# Reading a Nanobody Interface on a Helical Repeat Protein

The target is a pentatricopeptide repeat-containing protein from Pentapetalae, possibly a single domain of it. The binder is a nanobody, a single antibody domain that usually makes contact through three loops: CDR1, CDR2 and CDR3. Residues are numbered sequentially along each chain, not by an antibody scheme.

Target sequence: MKQVVQKARLTPRPVIVMKVMATLRANREIWKAVELIEFLERKGIPVGFESYELVVEGCLECCEYVLTGKVIVAMTERGFIPYIRVRQKVVEGLVNVNEFKLAYSVRESFAELGS

Starting nanobody: QVQLVESGGGLVQAGGSLRLSCAVSGRTFSLRELGWFRQAPGKEREFVATITARGVLTLYADSVKGRFTISRDTAKNMVFLQMNSLKIEDTALYYCAVARVVSILGPLSRDDVDYWGQGTQVTVSS

Predicted starting complex, target first:
Amino acid sequence: MKQVVQKARLTPRPVIVMKVMATLRANREIWKAVELIEFLERKGIPVGFESYELVVEGCLECCEYVLTGKVIVAMTERGFIPYIRVRQKVVEGLVNVNEFKLAYSVRESFAELGS
Amino acid sequence: QVQLVESGGGLVQAGGSLRLSCAVSGRTFSLRELGWFRQAPGKEREFVATITARGVLTLYADSVKGRFTISRDTAKNMVFLQMNSLKIEDTALYYCAVARVVSILGPLSRDDVDYWGQGTQVTVSS
Repeated sequence: MKQVVQKARLTPRPVIVMKVMATLRANREIWKAVELIEFLERKGIPVGFESYELVVEGCLECCEYVLTGKVIVAMTERGFIPYIRVRQKVVEGLVNVNEFKLAYSVRESFAELGS
Repeated sequence: QVQLVESGGGLVQAGGSLRLSCAVSGRTFSLRELGWFRQAPGKEREFVATITARGVLTLYADSVKGRFTISRDTAKNMVFLQMNSLKIEDTALYYCAVARVVSILGPLSRDDVDYWGQGTQVTVSS
């Protein structure tokens, strides 16, 4: 994905981005999926809700709770609202790894979006 | 037109404190990640701190962590940098910045910035 965008200067279609994210999640390459989100956003290529959701779910599956919290902040800054299950799991996971400040911050981001 | 106006720079002794302010024009900037960068003589402009649009998450360069605090006032479209325990190596021109992206994995680079202020000089003497 990154090489095609840089080399050919093409804007990938949203369905292709989502398919790549799904593949990275399936292979548990979730750090690469987050890197891809950042790359696409730096290039001004929109990353949709479905792609964020795939990556967040993958982060949770890999028990990467700090990474999940950071991705969720980016997600909510775009106006995307994570599902209630995701909100609960990330906060619980952050508490379980003693990341209380980030857990509080993530909970506050949900409150500011409303329900 | 986007304008960023920094203030609060000056001369201070090592161990002292300063508070930088930046007024950001335009209503859309209440919705953007804001930050501070600095450039020492002969060096490249480097990341100092960022704060998300809602103020929920802050990020600091390792060299300033624990000494500097970024904050923002969304109603007034301002961002602040409280600098404590200043060191000689903190001497630099400090720039207010409007980020293109939300930082997830690490510090922003200068290429991640859409708009820069003109800078305010901070000089720390021994």

The site lies on the target's helices and mixes two characters. Target residues W31, V34, V71, V73 and A74 offer greasy surface, while E35, E38, E41 and E77 bring negative charge and R42 and K70 positive charge. In the starting model, binder residues I104 and L105 of CDR3 cover much of the greasy part. Binder D112 pairs with target R42, and CDR2 lies along E77, V73 and S105.

Structures and outcomes alike are computed, not measured: each effect is read from a predicted complex and scored at its interface. Whether any of these designs really binds is unknown.

## 1. R54→N

This round changes one CDR2 residue, R54→N. The variant ranks about level with the starting design, which remains the running best. Binder R54 forms a salt bridge with target E112. N54 has no charge with which to do so, and instead rests against target S109. Nearby, binder T52 and V56 both gain contact with target V73, while binder E33 comes close to target E77, a pairing of like charges. The new contacts may roughly offset the lost salt bridge.

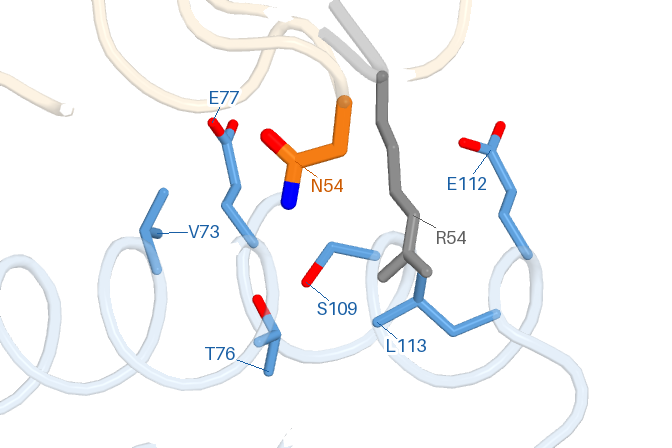
Close-up of R54→N, with the old side chain in gray, the new one in orange and target residues, including S109 and E112, in blue. Only one of the repeated predictions is pictured each time, with dashes for its possible hydrogen bonds; the text goes by what most predictions agree on, which may be fewer bonds.

## 2. R54→F + V102→E

Here a CDR2 substitution, R54→F, is joined by one in CDR3, V102→E. The modelled interface deteriorates severely, and the starting design stays in place. Binder V102 had packed against target A74 and E77. The prediction finds no reliable placement for either new side chain, so no new contacts can be read. One plausible difficulty is that E102 brings negative charge to a spot beside target E77, which is also negative. The pair of edits cannot show how much F54 contributes.

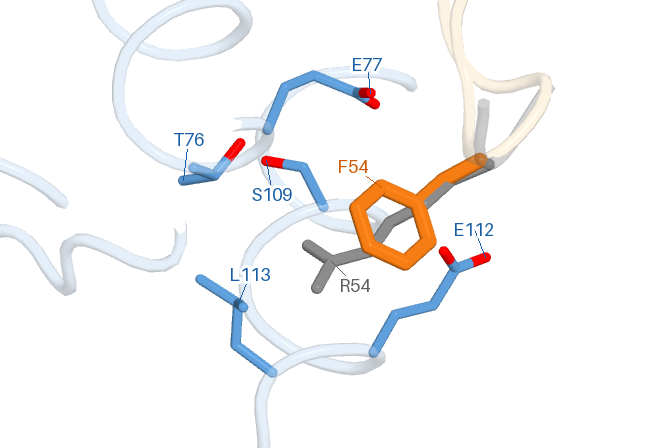
R54→F laid onto the earlier design's pose, near target residues E77, S109 and E112.

## 3. A53→G

A single CDR2 residue is replaced, A53→G. The substitution is computed to be favorable, and the variant becomes the running best. The backbone at position 53 hydrogen-bonds to target E77 both before and after, so that contact is not what changes. The difference appears next door, where binder T52 and V56 now pack on target V73. Glycine is smaller than alanine, which may let the loop settle more closely against the helices.

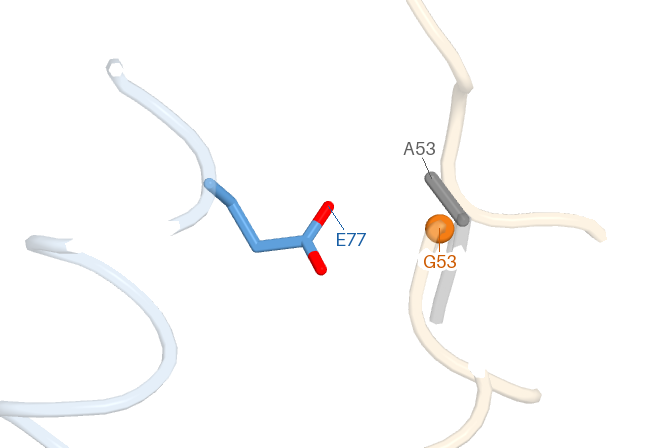
Close-up of A53→G beside target residue E77.

## 4. R54→K + L105→Y

Working from the design with G53, this round combines R54→K in CDR2 with L105→Y in CDR3. Predicted affinity decreases sharply, and both changes are dropped. In the running best, the backbone of R54 now hydrogen-bonds to target E77, and K54 does the same. Binder L105 packs on target W31, V34, E35 and E38, and its backbone bonds to E38. Y105 keeps all of this except the packing on E35. So small a loss hardly accounts for so large a fall, and the contacts leave it unexplained.

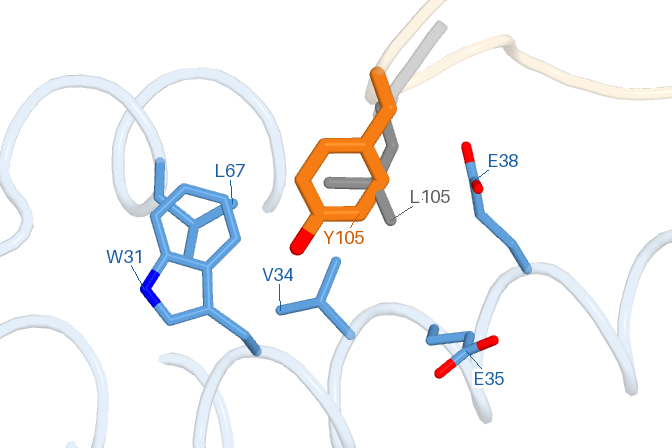
Close-up of L105→Y among target residues W31, V34, E35 and E38.

## 5. R54→W + R100→H

The next pair is R54→W in CDR2 and R100→H in CDR3. It ranks worse than the running best, which is kept. W54 retains the backbone hydrogen bond to target E77 and packs on E77 and E112. Binder R100 had only slight contact with target R42, whereas the side chain of H100 hydrogen-bonds to R42's backbone. Binder P107 gains a backbone bond to R42 as well. Against these gains, binder T52 loses its packing on target V73, and I104 its packing on E38. The contacts give no clear reason why the losses should outweigh the gains.

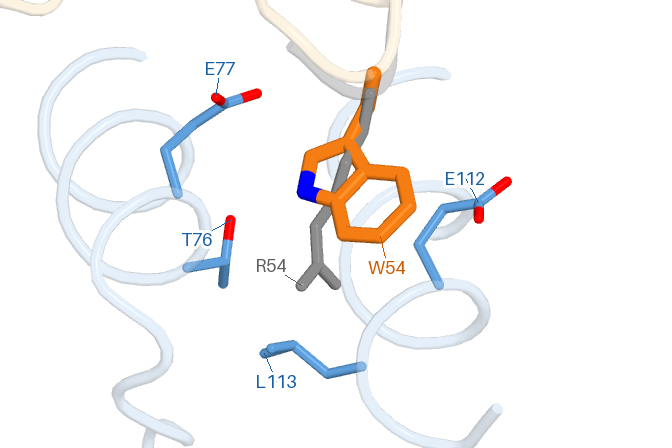
Close-up of R54→W near target residues T76, E77 and E112.

## 6. R54→W + L105→E

W54 returns, this time with L105→E in CDR3. The pair is computed to be strongly unfavorable, and the running best stands. Neither new side chain is placed with confidence, so the comparison rests on what was there before. Binder L105 sat against target W31 and V34, with E35 and E38 alongside. A glutamate there would put negative charge among greasy and negative neighbors, a likely mismatch, though W54 may share the blame.

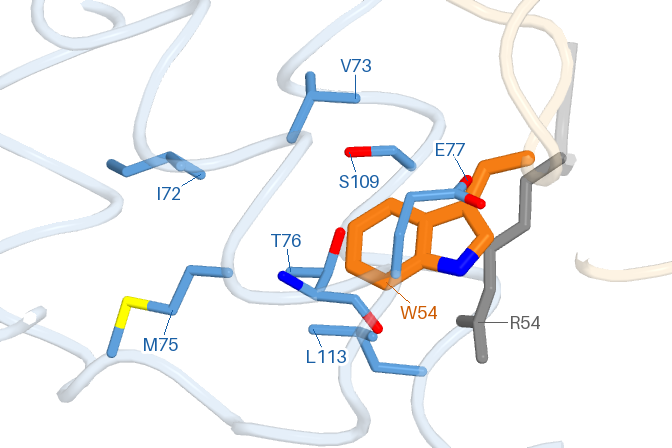
R54→W laid onto the earlier design's pose, near target residues V73, T76, E77 and S109.

## 7. G53→R + D112→Y

This round places R at position 53 of CDR2 and Y at position 112 of CDR3. The variant ranks far worse, so G53 and D112 remain. R53 looks well matched on paper: its side chain forms a salt bridge with target E77 and hydrogen-bonds to that residue's backbone. At the other site, binder D112 both packed on and paired with target R42, while Y112 only packs. Binder T52, L57 and I104 also lose contacts, with target V73, K70 and E38 respectively. Tyrosine carries no charge to match R42, which may be part of the cost.

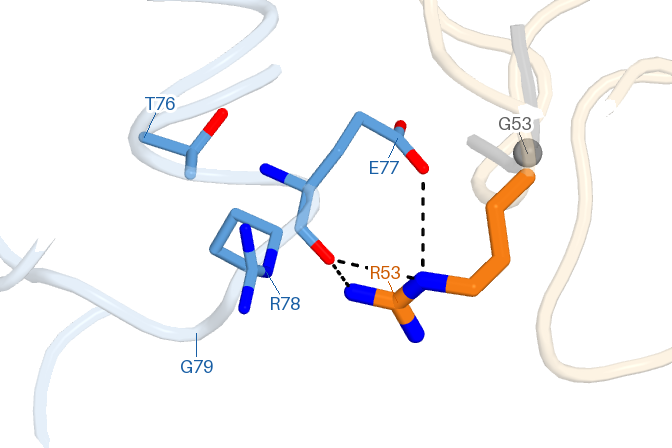
Close-up of G53→R near target residues T76, E77 and R78.

## 8. A99→S + D112→E

Two CDR3 residues change together, A99→S and D112→E. The modelled interface improves greatly, and both substitutions are carried forward. Position 99 has no steady contact with the target before or after. E112 keeps the packing and the salt bridge that D112 had with target R42. Around them, binder S103 gains a hydrogen bond to R42, and the backbone of G106 bonds to both E38 and R42. Binder V56 loses its packing on target S109, and L105 its packing on E38. Glutamate has the same charge as aspartate but a longer side chain, which may suit R42 while the loop rearranges. The credit cannot be divided between the two edits.

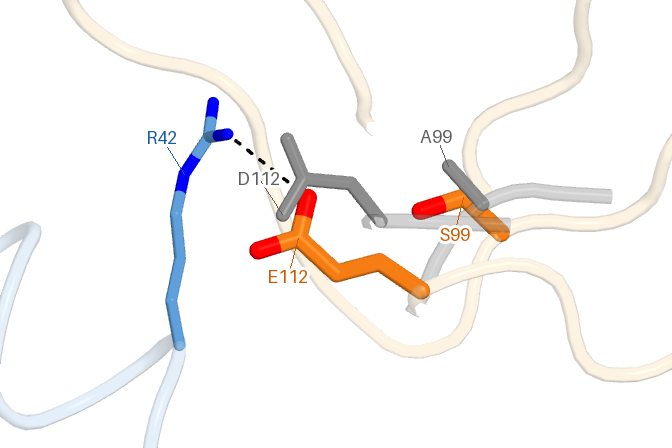
Close-up of D112→E and A99→S beside target residue R42.

## 9. V56→T + V102→I

From this new running best, V56→T in CDR2 is paired with V102→I in CDR3. Predicted affinity drops steeply, and neither change is kept. Binder V56 packs on target V73, S105 and V106. T56 trades these for packing on S109 and a backbone hydrogen bond to S105. I102 holds V102's contacts with target A74 and E77 and adds R78. Elsewhere, binder T52 moves from V73 to E77, and S103 loses its hydrogen bond to R42. Isoleucine's extra bulk may fit poorly at position 102, but the contacts do not settle it.

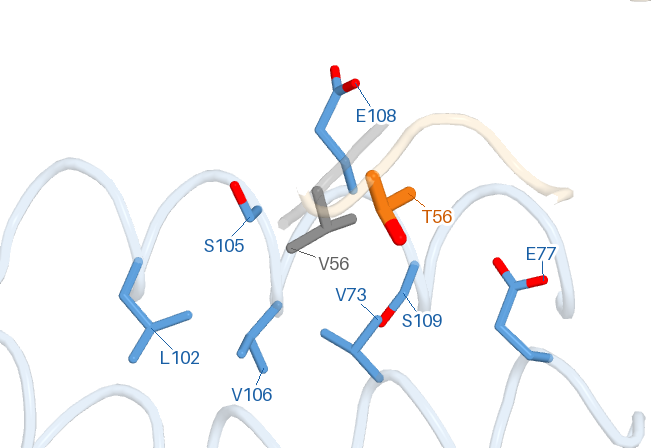
Close-up of V56→T near target residues V73, S105, E108 and S109.

## 10. T52→W

One CDR2 residue changes, T52→W. The variant ranks far below the running best, which keeps T52. W52 still packs on target V73 and adds K70. Binder V56, however, loses its contacts with target V73 and V106, and the backbone of G106 loses its bond to E38. Some smaller contacts appear, including binder R54 on E112. Tryptophan is much larger than threonine, so it probably crowds the neighbors that shared this surface.

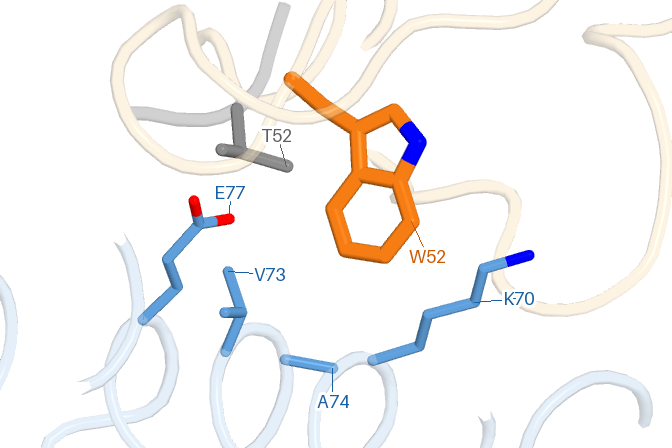
Close-up of T52→W near target residues K70, V73 and E77.

## 11. V101→Y

This round tests a lone CDR3 substitution, V101→Y. It makes almost no difference to the ranking, and V101 stays. Binder V101 packs on target R42. Y101 packs on E41 as well, and its side chain hydrogen-bonds to E41's backbone. Binder R32 also reaches target E77, and R54 reaches T76. In exchange, V56 loses V73 and V106, and L57 loses K70. The polar gains and greasy losses may simply cancel.

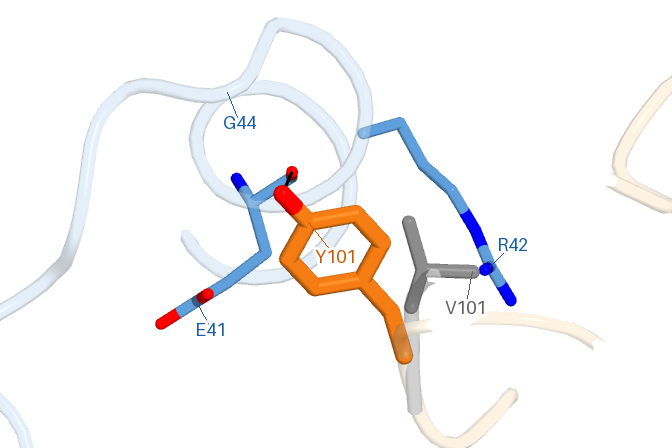
Close-up of V101→Y near target residues E41 and R42.

## 12. V56→T + V102→E

T56 is tried again, now with V102→E. The result is computed to be heavily unfavorable, and the running best holds. T56 keeps only the packing on target V73. E102 loses V102's packing on A74 and E77 and sits close to E77 with the same negative charge. Binder G53 also loses its backbone hydrogen bond to E77. Repulsion between the two glutamates is a reasonable partial explanation.

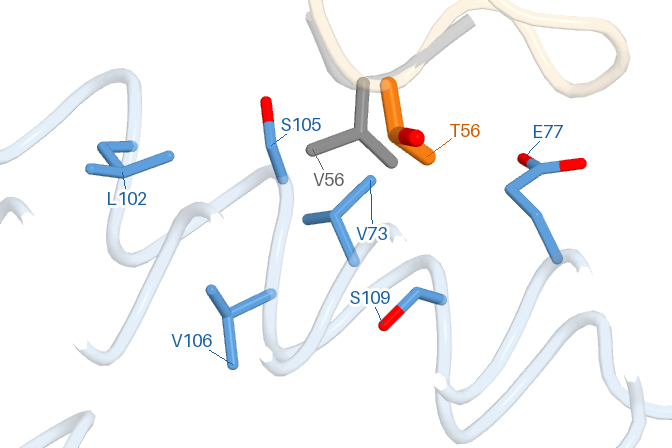
Close-up of V56→T near target residues V73, S105, V106 and S109.

## 13. P107→L + S109→G

Both substitutions fall late in CDR3: P107→L and S109→G. The modelled interface deteriorates badly, and P107 and S109 are retained. Before the change, the backbone of binder P107 hydrogen-bonds to target R42, while binder S109 only grazes that residue. Neither replacement has a dependable predicted position, so the contacts cannot say which edit does the harm, or how.

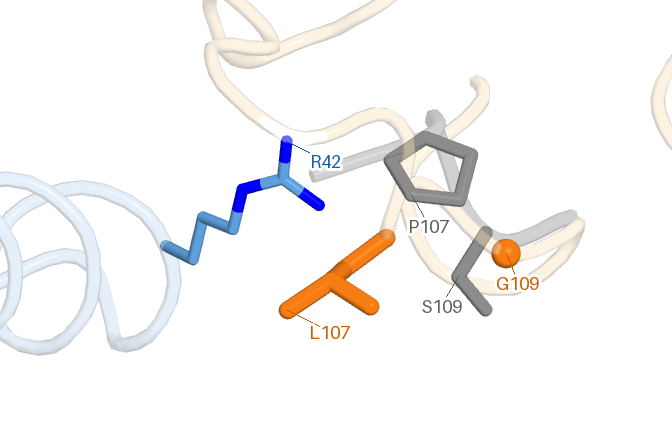
P107→L and S109→G laid onto the earlier design's pose, near target residue R42.

## 14. R54→T + V102→N

CDR2 takes R54→T while CDR3 takes V102→N. The variant ranks far worse and is set aside. T54 keeps the backbone bond to target E77, and its side chain adds a hydrogen bond and packing there. N102, by contrast, loses V102's packing on A74 and E77, leaving a backbone hydrogen bond to R78. Binder T52 and V56 also lose contacts, with V73 and V106. Polar asparagine is probably a poorer partner than valine for greasy A74.

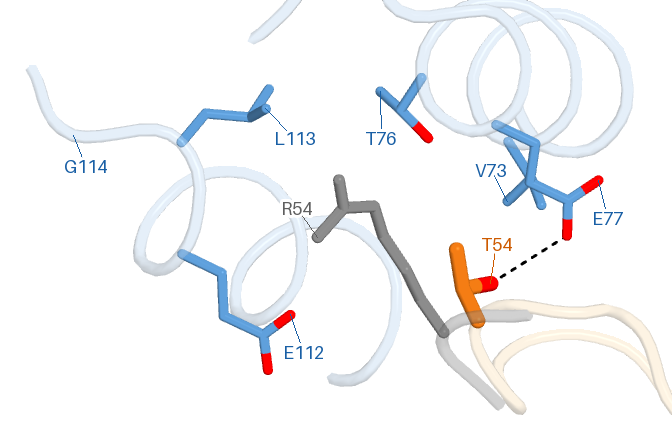
Close-up of R54→T near target residues V73, T76, E77 and E112.

## 15. F29→S + V56→T

The last round joins F29→S in CDR1 to V56→T in CDR2. Predicted affinity increases, and the pair becomes part of the running best. Position 29 has no steady target contact in either version. T56 gives up the packing on target V73 and V106 but packs on E108 and S109, hydrogen-bonds to S109 through its side chain, and bonds to S105 through its backbone. Binder R32 now contacts E77, while S103 loses its bond to R42. Threonine's polarity may suit this edge of the site, though F29→S could also contribute.

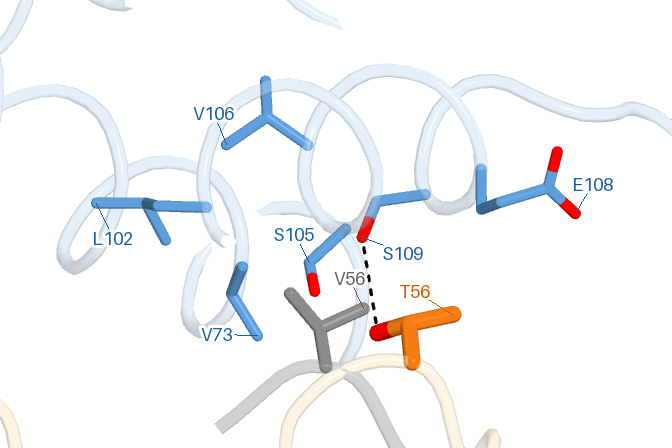
Close-up of V56→T near target residues S105, E108 and S109.

## The final design

The overall best carries F29→S, A53→G, V56→T, A99→S and D112→E, and it ranks far better than the starting design.

Final nanobody: QVQLVESGGGLVQAGGSLRLSCAVSGRTSSLRELGWFRQAPGKEREFVATITGRGTLTLYADSVKGRFTISRDTAKNMVFLQMNSLKIEDTALYYCAVSRVVSILGPLSRDEVDYWGQGTQVTVSS

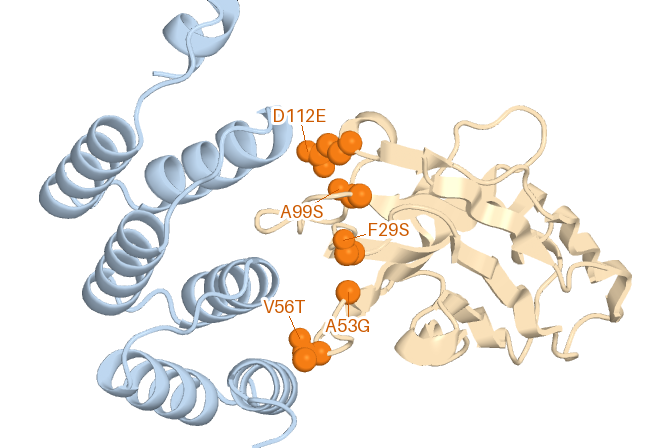
The whole final complex, with the target in pale blue, the binder in pale orange and the side chains that differ from the start as orange spheres.

## What this target wants from a binder

The predictions favor a greasy center with well-placed polar and charged contacts around it. In CDR3, binder I104 and L105 cover target W31, V34, V71 and A74. L105 is best left as leucine: tyrosine and glutamate both accompany steep losses, though always alongside a change at position 54. V102 also deserves caution. Glutamate, isoleucine and asparagine each appear in far worse variants, never alone, and glutamate has the clearest objection, since it faces target E77. V101 is more forgiving, as tyrosine ranks about equal.

Target R42 calls for a negative partner at binder position 112. Glutamate belongs to the large gain shared with A99→S, and uncharged tyrosine to a large loss shared with G53→R.

CDR2 favors small residues where it runs close to the helices. Glycine at 53 helps on its own, and tryptophan at 52 hurts on its own. Threonine at 56 can serve the polar patch of S105, E108 and S109, but it succeeds only in the round that leaves V102 intact. Arginine at 54 remains the safe choice: asparagine alone matches it, and the other replacements fall behind only in combinations. New contacts by themselves are a poor guide, because several variants gain them and still rank far worse.